# Recognizing a helical face of V-type ATP synthase subunit F

A glutamate projects from a helix of V-type ATP synthase subunit F from Bacillota, with a lysine and an arginine one turn away and a patch of leucine and valine alongside. An antibody Fv is modelled against this surface.

Target: MPKYKIAVIGDKDSILGFKTIGVDTYPVTSSEEALAVLKKLAASDCGVIFLTEELAGELEDVVNELNKRFLPAVVLIPNSKGTLGIGIDQIKKNVEKAIGADILFRKEG

Starting antibody: VH: QVQLVQSGAEVKKPGSSVKVSCKASGGDDEFVKYHWVRQAPGQGLEYLGYISLSSLDTNYNEKFKGRVTITADKSTSTAYMELSSLRSEDTAVYYCARRMLFFSPTNQDYWGQGTMVTVSS VL: DVVMTQSPLSLPVTLGQPASISCRSSQSLLRYRNSYALYWFQQRPGQSPRRLIYKASNRDSGVPDRFSGSGSGTDFTLKISRVEAEDVGVYYCMQSKQDPDTFGQGTKLEIK

Co-folded model of the target and the binder:
């Protein structure tokens, strides 16, 4: 099983619960901060980056470009109100799916 | 401050090809696209296509029916546009433009000086 | 392709008077919430184009505040509150919602 980091970028309240399932958390207060974190994570061994939707509005084109690459997968998530609506089981399923999908690059010669 | 410098004017015969270069100085952000736009004498702007520097993904205006090819060299910060099977109606000033994928107070749209390509027999 | 239609195509204006340029797209340019992939460019005589407005209503750095953009959906407007001599040139709207990017026909602004 490949070893990829899983990260989440967003406002502190929206991402607080992700620590409980072993996701690296990156609290930010602006799209500029989020962009800087995205650039760092994209150059790392990060396989999945969760990004809160409020930040993604200004970064839509960056997110689209990153998602054209084999890694990382950038996945949008709702803010803190939406986080309260996401169960731990759904978060686990989303993480497991992303890790499995991103392994396909090993087929290359 | 970024500057885009394009290659010099060219005179070409119908049926030949032209390759215009666009070198950026001062920029190091990989989240940019290089866009190519042309303007025939006395006419409006016409979009040719782009290349994304981060993914090297390209997109072309279908009007040119596969005659346009856009490439980039990250190591020299240079984008290229090649137009093949030239016709007299391809006579135009060809511009490159570098656009950032995100917007901030320091994020600007930069244009080259233009390259005149004249197609005549 | 998304068709962009500008009006008027020729706009003679007296110095100090307002000017208004309309741009209509053949489909909605909405991307995210109230973010529209609509841009305005100025091309002064003999010069390369210059972006004035991004995302329909945001002025680029260094653009005077007499320029403003507005609109939504398919209908957009560039306004100049008081025209100055340096505003002479051709103004283009452009959409970047769907590939390829497409420009309006241009509006030539002249001083009477």
């Amino acid at each position: 099983m490949p070893k990829y980091k899983i990260a989440v970028i967003g406002d502190k309240d929206s991402i607080l619960g992700f620590k409980t399932i072993g996701v690296d958390t990156y609290p930010v207060t602006s799209s500029e901060e989020a962009l800087a974190v995205l650039k760092k994570l994209a150059a790392s061994d990060c396989g999945v980056i969760f990004l809160t939707e409020e930040l993604a509005g200004e970064l839509e084109d960056v997110v689209n470009e990153l998602n054209k690459r084999f890694l990382p997968a950038v996945v949008l998530i709702p803010n803190s109100k939406g986080t309260l609506g996401i169960g731990i089981d759904q978060i686990k399923k989303n993480v497991e799916k992303a890790i499995g999908a991103d392994i396909l690059f090993r087929k290359e010669g | 401050q970024v500057q885009l410098v394009q290659s010099g004017a060219e005179v070409k015969k119908p049926g030949s090809s032209v390759k215009v270069s666009c070198k950026a100085s001062g920029g190091d952000d990989e989240f940019v696209k290089y866009h190519w736009v042309r303007q025939a004498p006395g006419q409006g702007l016409e979009y040719l296509g782009y290349i994304s520097l981060s993914s090297l993904d390209t997109n072309y205006n279908e009007k040119f029916k596969g005659r346009v090819t856009i490439t980039a060299d990250k190591s020299t910060s240079t984008a290229y546009m090649e137009l093949s099977s030239l016709r007299s109606e391809d006579t135009a000033v060809y511009y490159c433009a570098r656009r950032m994928l995100f917007f901030s107070p320091t994020n600007q749209d930069y244009w080259g000086q233009g390259t005149m390509v004249t197609v005549s027999s | 392709d998304v068709v962009m239609t500008q009006s008027p195509l020729s706009l003679p204006v007296t110095l100090g008077q307002p000017a208004s340029i309309s741009c209509r797209s053949s489909q909605s340019l909405l991307r995210y919430r109230n973010s529209y992939a609509l841009y305005w460019f100025q091309q002064r005589p003999g010069q390369s184009p210059r972006r004035l407005i991004y995302k329909a209503s945001n002025r680029d750095s260094g653009v005077p505040d007499r320029f403003s953009g507005s609109g939504s959906g398919t209908d957009f407007t560039l306004k100049i509150s008081r025209v100055e001599a340096e505003d002479v040139g051709v103004y283009y709207c452009m959409q970047s919602k769907q590939d390829p990017d497409t420009f309006g026909q241009g509006t030539k602004l002249e001083i009477k």

All structures, and all verdicts on whether a change helps, harms or maintains binding, come from computation rather than measurement. Numbering is sequential along each chain. Antibody residues are marked heavy or light, and unmarked residues belong to the target. Each trial modifies the parent sequence, the best design so far.

The glutamate, E65, initially accepts hydrogen bonds from heavy S52, heavy S54 and heavy S55.

## The patch around L35 and V62

Trial 1 combines heavy F31Y, Y50G and F102Y. Heavy F31 rests on K39, V62 and L66, heavy Y50 grazes K68, and heavy F102 covers L35 and L59. Predicted binding is about the same, so the parent sequence stays. Heavy Y31 adds a hydrogen bond to R69 and heavy Y102 one to K39, while the glycine makes no lasting contact. Both aromatic sites apparently accommodate a hydroxyl.

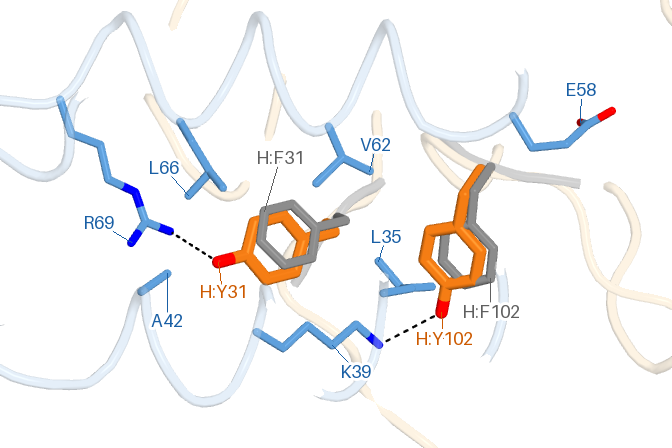
Heavy F31Y and F102Y near L35, K39, V62 and R69, with old side chains gray, new ones orange and target residues blue. Throughout, dashed lines are the polar contacts of just the one model drawn; only those that persist from model to model count as bonds in the text.

Trial 2 joins heavy F102Y to heavy D57S, which replaces a salt-bridge partner of K68, and heavy T106R, outside the contact surface. The variant comes out ahead in the prediction and becomes the parent sequence. Heavy S57 hydrogen-bonds to K68, while heavy Y102 lies across L35, K39 and V62 and hydrogen-bonds to K39. Heavy R106 stays clear, and heavy S54 loses its bond to E65. Tyrosine plausibly suits a nonpolar patch edged by lysine, but no single change can be credited.

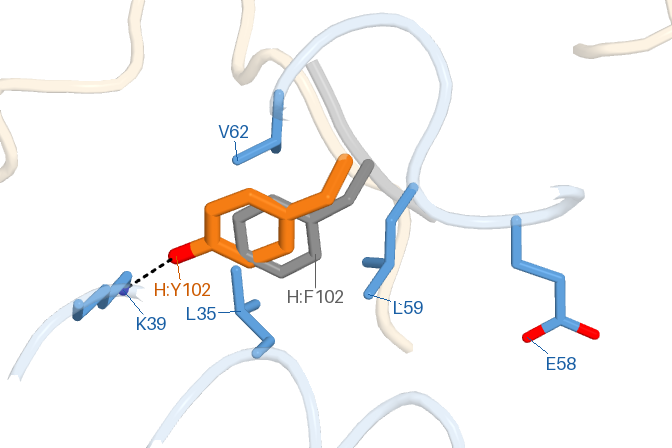
Heavy F102Y beside L35, K39 and V62.

## Around E65 and K39

Trial 3 makes heavy F31I, S52K and S54R. The phenylalanine covers K39, V62 and L66, heavy S52 bonds to E65, and heavy S54 brushes E65 and R69. Predicted binding is much weaker, and no reliable pose emerges. Long cations may crowd E65 despite their complementary charge, or the ring may be missed.

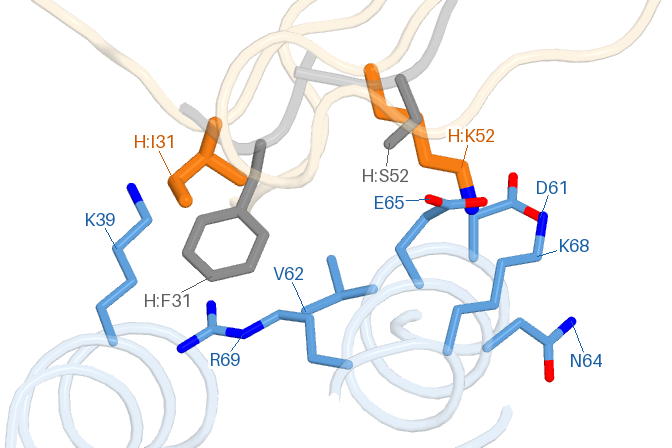
Heavy F31I and S52K, overlaid on the earlier pose, near K39, V62 and E65.

Trial 4 introduces heavy S55Y, S57Q and Y102E, replacing hydrogen-bond partners of E65, K68 and K39, respectively. The calculation strongly disfavors it and cannot place the antibody with confidence. Glutamate could attract K39 but probably covers L35 and V62 poorly.

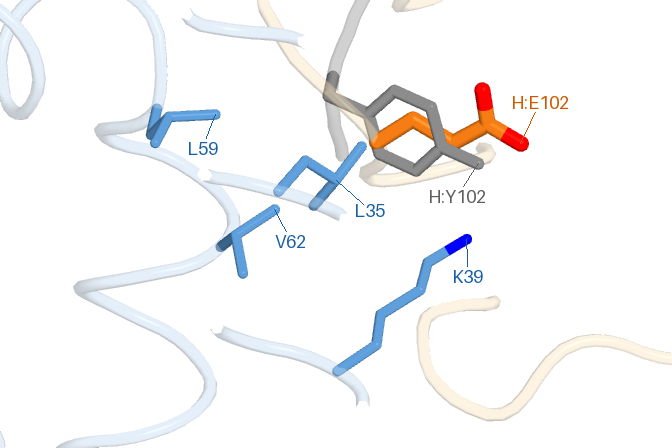
Heavy Y102E with L35, K39 and V62.

Trial 5 tries heavy D29N, S55T and L101I. The aspartate pairs with K39, the serine bonds to E65, and the leucine lies against D61, V62 and E65. By the model, this variant is less likely to bind. Isoleucine keeps the same neighbors, but asparagine releases K39, and threonine touches E65 and K68 without the hydrogen bond. The lost polar interactions are the likelier cost.

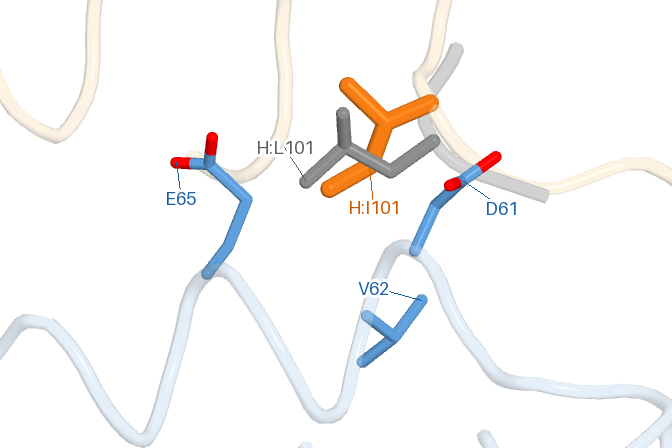
Heavy L101I against D61, V62 and E65.

Trial 6 brings heavy F31L and S55P together with light R33K, altering the ring over L66, a hydrogen-bond donor to E65 and an arginine grazing E54. It falls far behind in the prediction. Leucine misses L66, proline meets E65 and R69 without a hydrogen bond, and lysine skims E53. Heavy D29 and heavy Y102 lose their bonds to K39, heavy E30 loses a salt bridge to R69, and heavy K33 nears the like-charged K68. The disturbance seems to spread across the heavy loops.

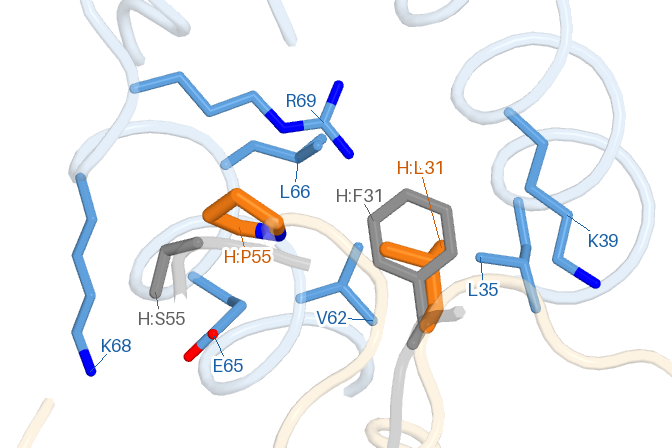
Heavy F31L and S55P near V62, E65, L66 and R69.

Trial 7 makes heavy D29F and F31G, both at contacts with K39, and light K55R, at a faint contact with G57 and E58. Predicted binding is far weaker, with no dependable pose. Removing a charge partner and a ring together probably leaves K39 and its nonpolar surroundings poorly matched.

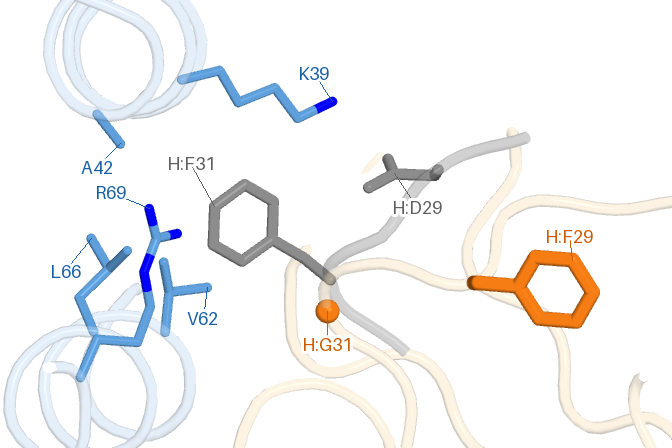
Heavy D29F and F31G around K39, V62 and L66.

## From L66 and R69 across to L35

Trial 8 combines heavy S54L with light Y36H and D99F. The serine only skirts E65 and R69, and neither light residue has a steady contact. The calculation favors this variant, and all three changes enter the parent sequence. Heavy L54 settles against E65, L66 and R69, while heavy F31 leaves L66. Leucine may fit the hydrocarbon portions of these side chains. The new light residues remain out of contact, though indirect effects are possible.

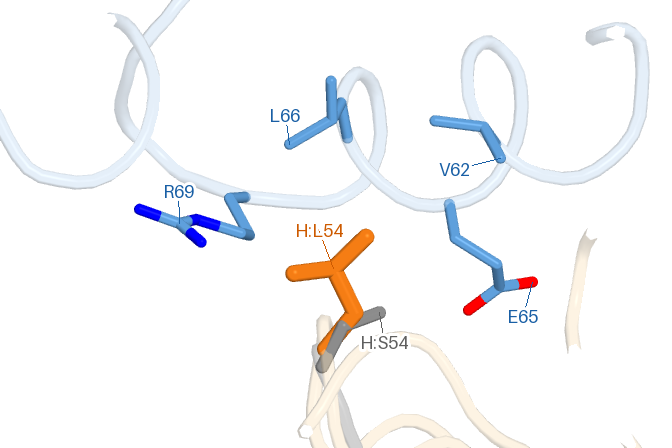
Heavy S54L beside E65, L66 and R69.

Trial 9 makes heavy S52L, L54Q and Y102P, replacing a hydroxyl bonded to E65, the leucine on L66 and the ring over L35 and V62. The model finds binding much less likely and offers no trustworthy pose. Polar recognition and nonpolar cover may both suffer.

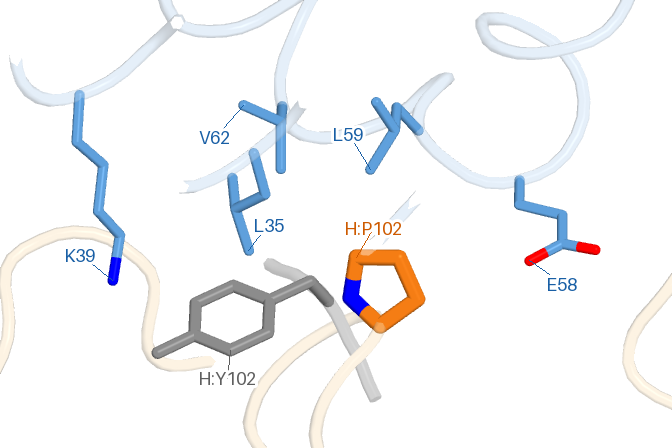
Heavy Y102P near L35, K39 and V62.

Trial 10 tests heavy Y102F and R106T with light R33L. The tyrosine bonds to K39, heavy R106 has no steady partner, and light R33 grazes E54. The prediction is essentially level, and the parent sequence stands. Phenylalanine keeps L35 and V62, threonine stays clear, and leucine meets E54 and G57. The tyrosine hydroxyl looks dispensable, unless the added light-chain packing compensates.

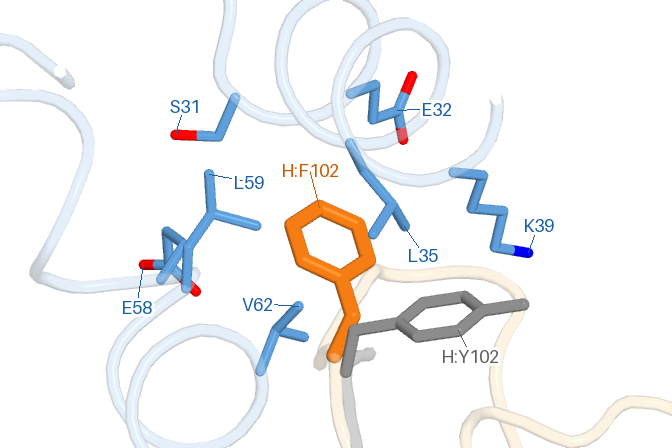
Heavy Y102F among L35, K39 and V62.

## The charged stretch from E60 to R69

Trial 11 introduces heavy S55R and S57F with light R31Y. The serines bond to E65 and K68, and the arginine forms a salt bridge with E60. The variant is strongly disfavored by the calculation. Heavy R55 reaches R69 and the L71 backbone, heavy F57 leans on K68, and light Y31 touches E60 and bonds to N64. Light K55 now pairs with E60, but these contacts apparently cannot replace the original ones, including the lost bond from heavy Y102 to K39.

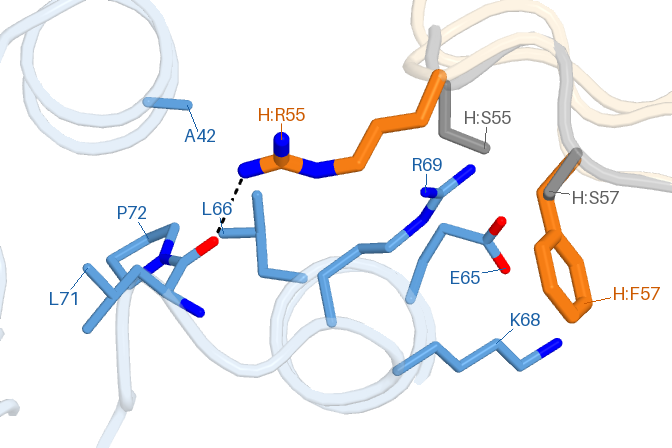
Heavy S55R and S57F near E65, K68, R69 and L71, with the old binder overlaid on the new pose.

Trial 12 makes heavy L54D and Y102W, at contacts with L66 and L35 respectively, plus light R33K near E54. Predicted binding weakens sharply. Aspartate pairs with R69 but sits against the like-charged E65. Tryptophan covers L35, L59 and V62, and light K33 merely brushes E54. Heavy K33 loses a salt bridge to E65, and heavy E30 replaces heavy D29 at K39. Repulsion at E65 is a plausible cause.

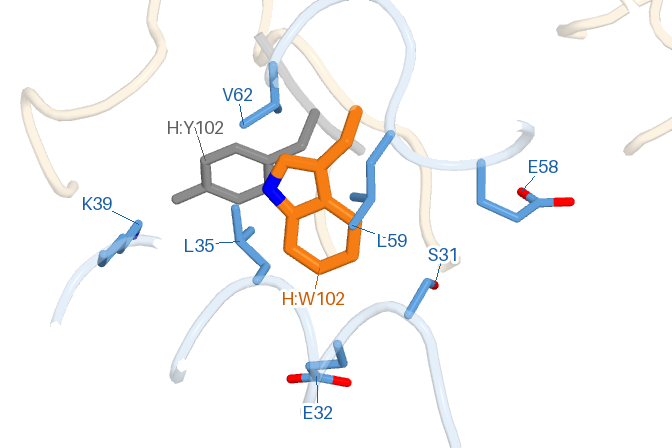
Heavy Y102W beside L35, L59 and V62.

Trial 13 combines heavy E30D and S52K with light R31K. The old residues, in order, graze R69, bond to E65 and pair with E60. The variant comes out behind in the prediction. Heavy D30 has no steady contact, and light K31 retains E60. Heavy K52 gains a salt bridge to D61, but heavy K33 loses E65, suggesting that the incoming lysine displaces a useful partner.

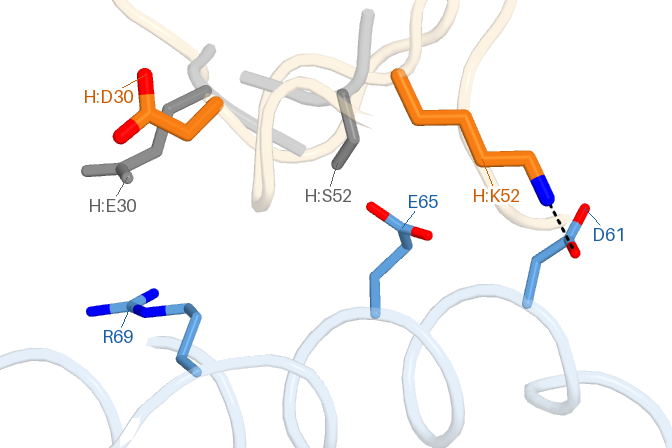
Heavy S52K and E30D with D61, E65 and R69.

Trial 14 tries heavy S52Y and L54Y, both at contacts with E65, and light R31H at the E60 salt bridge. Binding is far less likely, by the model. Heavy Y54 hydrogen-bonds to R69, but heavy Y52 only rests on E65, heavy K33 disengages, and histidine scarcely reaches E60. Heavy L101 also leaves V62, so the rings may be too bulky here.

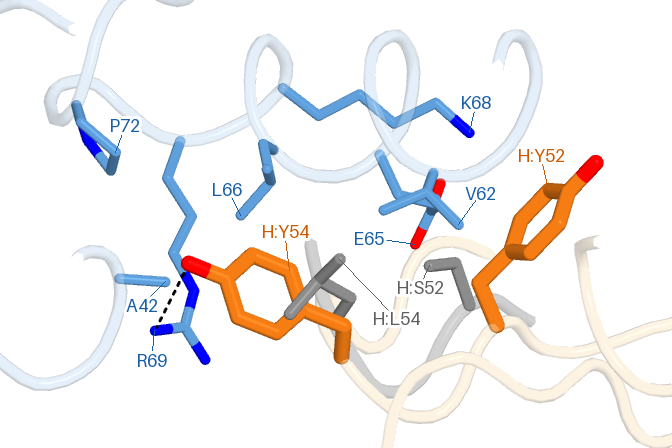
Heavy S52Y and L54Y near E65, L66 and R69.

## K39 and the neighboring patch

Trial 15 makes heavy D29Q, K33R and Y102W. The aspartate and tyrosine both engage K39, and the lysine pairs with E65. Predicted binding holds roughly steady, and the parent sequence is kept. Glutamine lets go, but heavy D28 takes over the K39 salt bridge. Arginine pairs with D61 and E65, though close to the like-charged K68, and tryptophan covers L35 and K39. Preserved charge pairing may explain the tolerance.

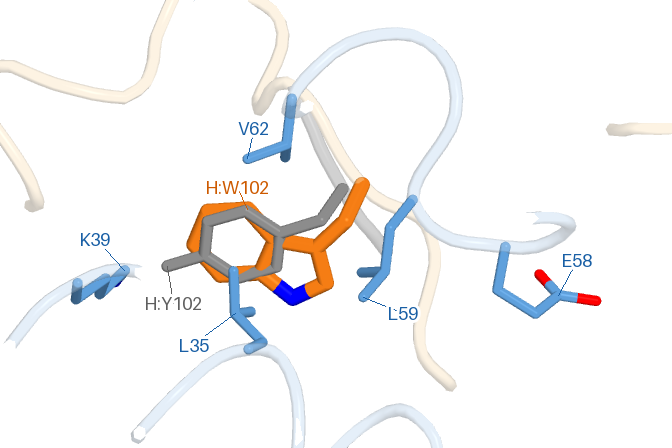
Heavy Y102W with L35, K39 and V62.

Trial 16 combines heavy Y102F, at the ring bonded to K39, with light R33S near E54 and light F99D outside the contact surface. The calculation shows no clear preference, so the parent sequence remains. Phenylalanine shifts onto S31, L35, E58 and L59, serine bonds to E60, and aspartate stays clear. The patch seems to accept a ring in several placements.

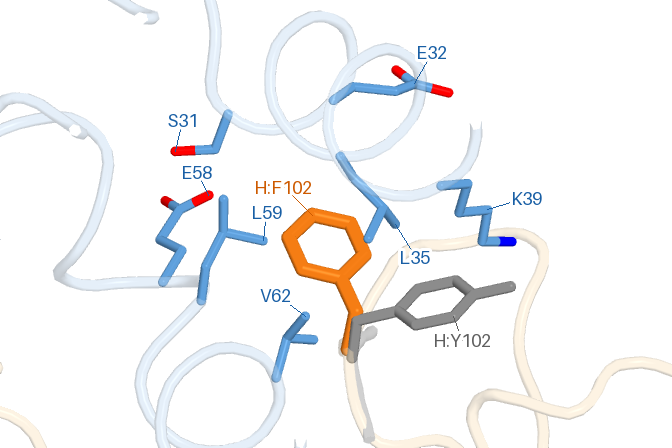
Heavy Y102F near S31, L35, E58 and L59.

## The whole interface

The best design comes from trial 8 and carries heavy S54L, D57S, F102Y and T106R with light Y36H and D99F. Its predicted binding is far stronger than the starting antibody's, and its interface is modelled with confidence.

Final antibody: VH: QVQLVQSGAEVKKPGSSVKVSCKASGGDDEFVKYHWVRQAPGQGLEYLGYISLLSLSTNYNEKFKGRVTITADKSTSTAYMELSSLRSEDTAVYYCARRMLYFSPRNQDYWGQGTMVTVSS VL: DVVMTQSPLSLPVTLGQPASISCRSSQSLLRYRNSHALYWFQQRPGQSPRRLIYKASNRDSGVPDRFSGSGSGTDFTLKISRVEAEDVGVYYCMQSKQFPDTFGQGTKLEIK

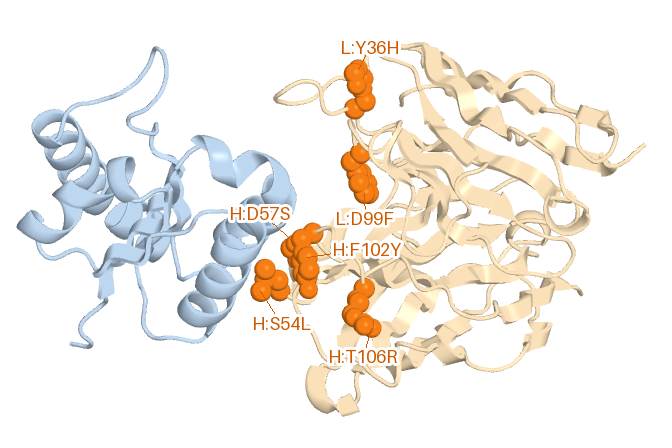
The final complex, with the target pale blue, the antibody pale orange and side chains that differ from the start as orange spheres.

Because changes came in groups, individual preferences are inferences. The predictions favor small hydrogen-bonding serines at heavy 52, 55 and 57 around E65 and K68, with a cation at heavy 33 facing E65. They favor leucines at heavy 54 and 101 against the helix, and aromatic rings at heavy 31 and 102 over L35, K39 and V62. At the edges, they favor an acid at or beside heavy 29 for K39 and arginine at light 31 for E60.

The changes to avoid, by the model, are those that crowd the serines, put an acid beside E65 or remove either ring, even when new contacts form in exchange.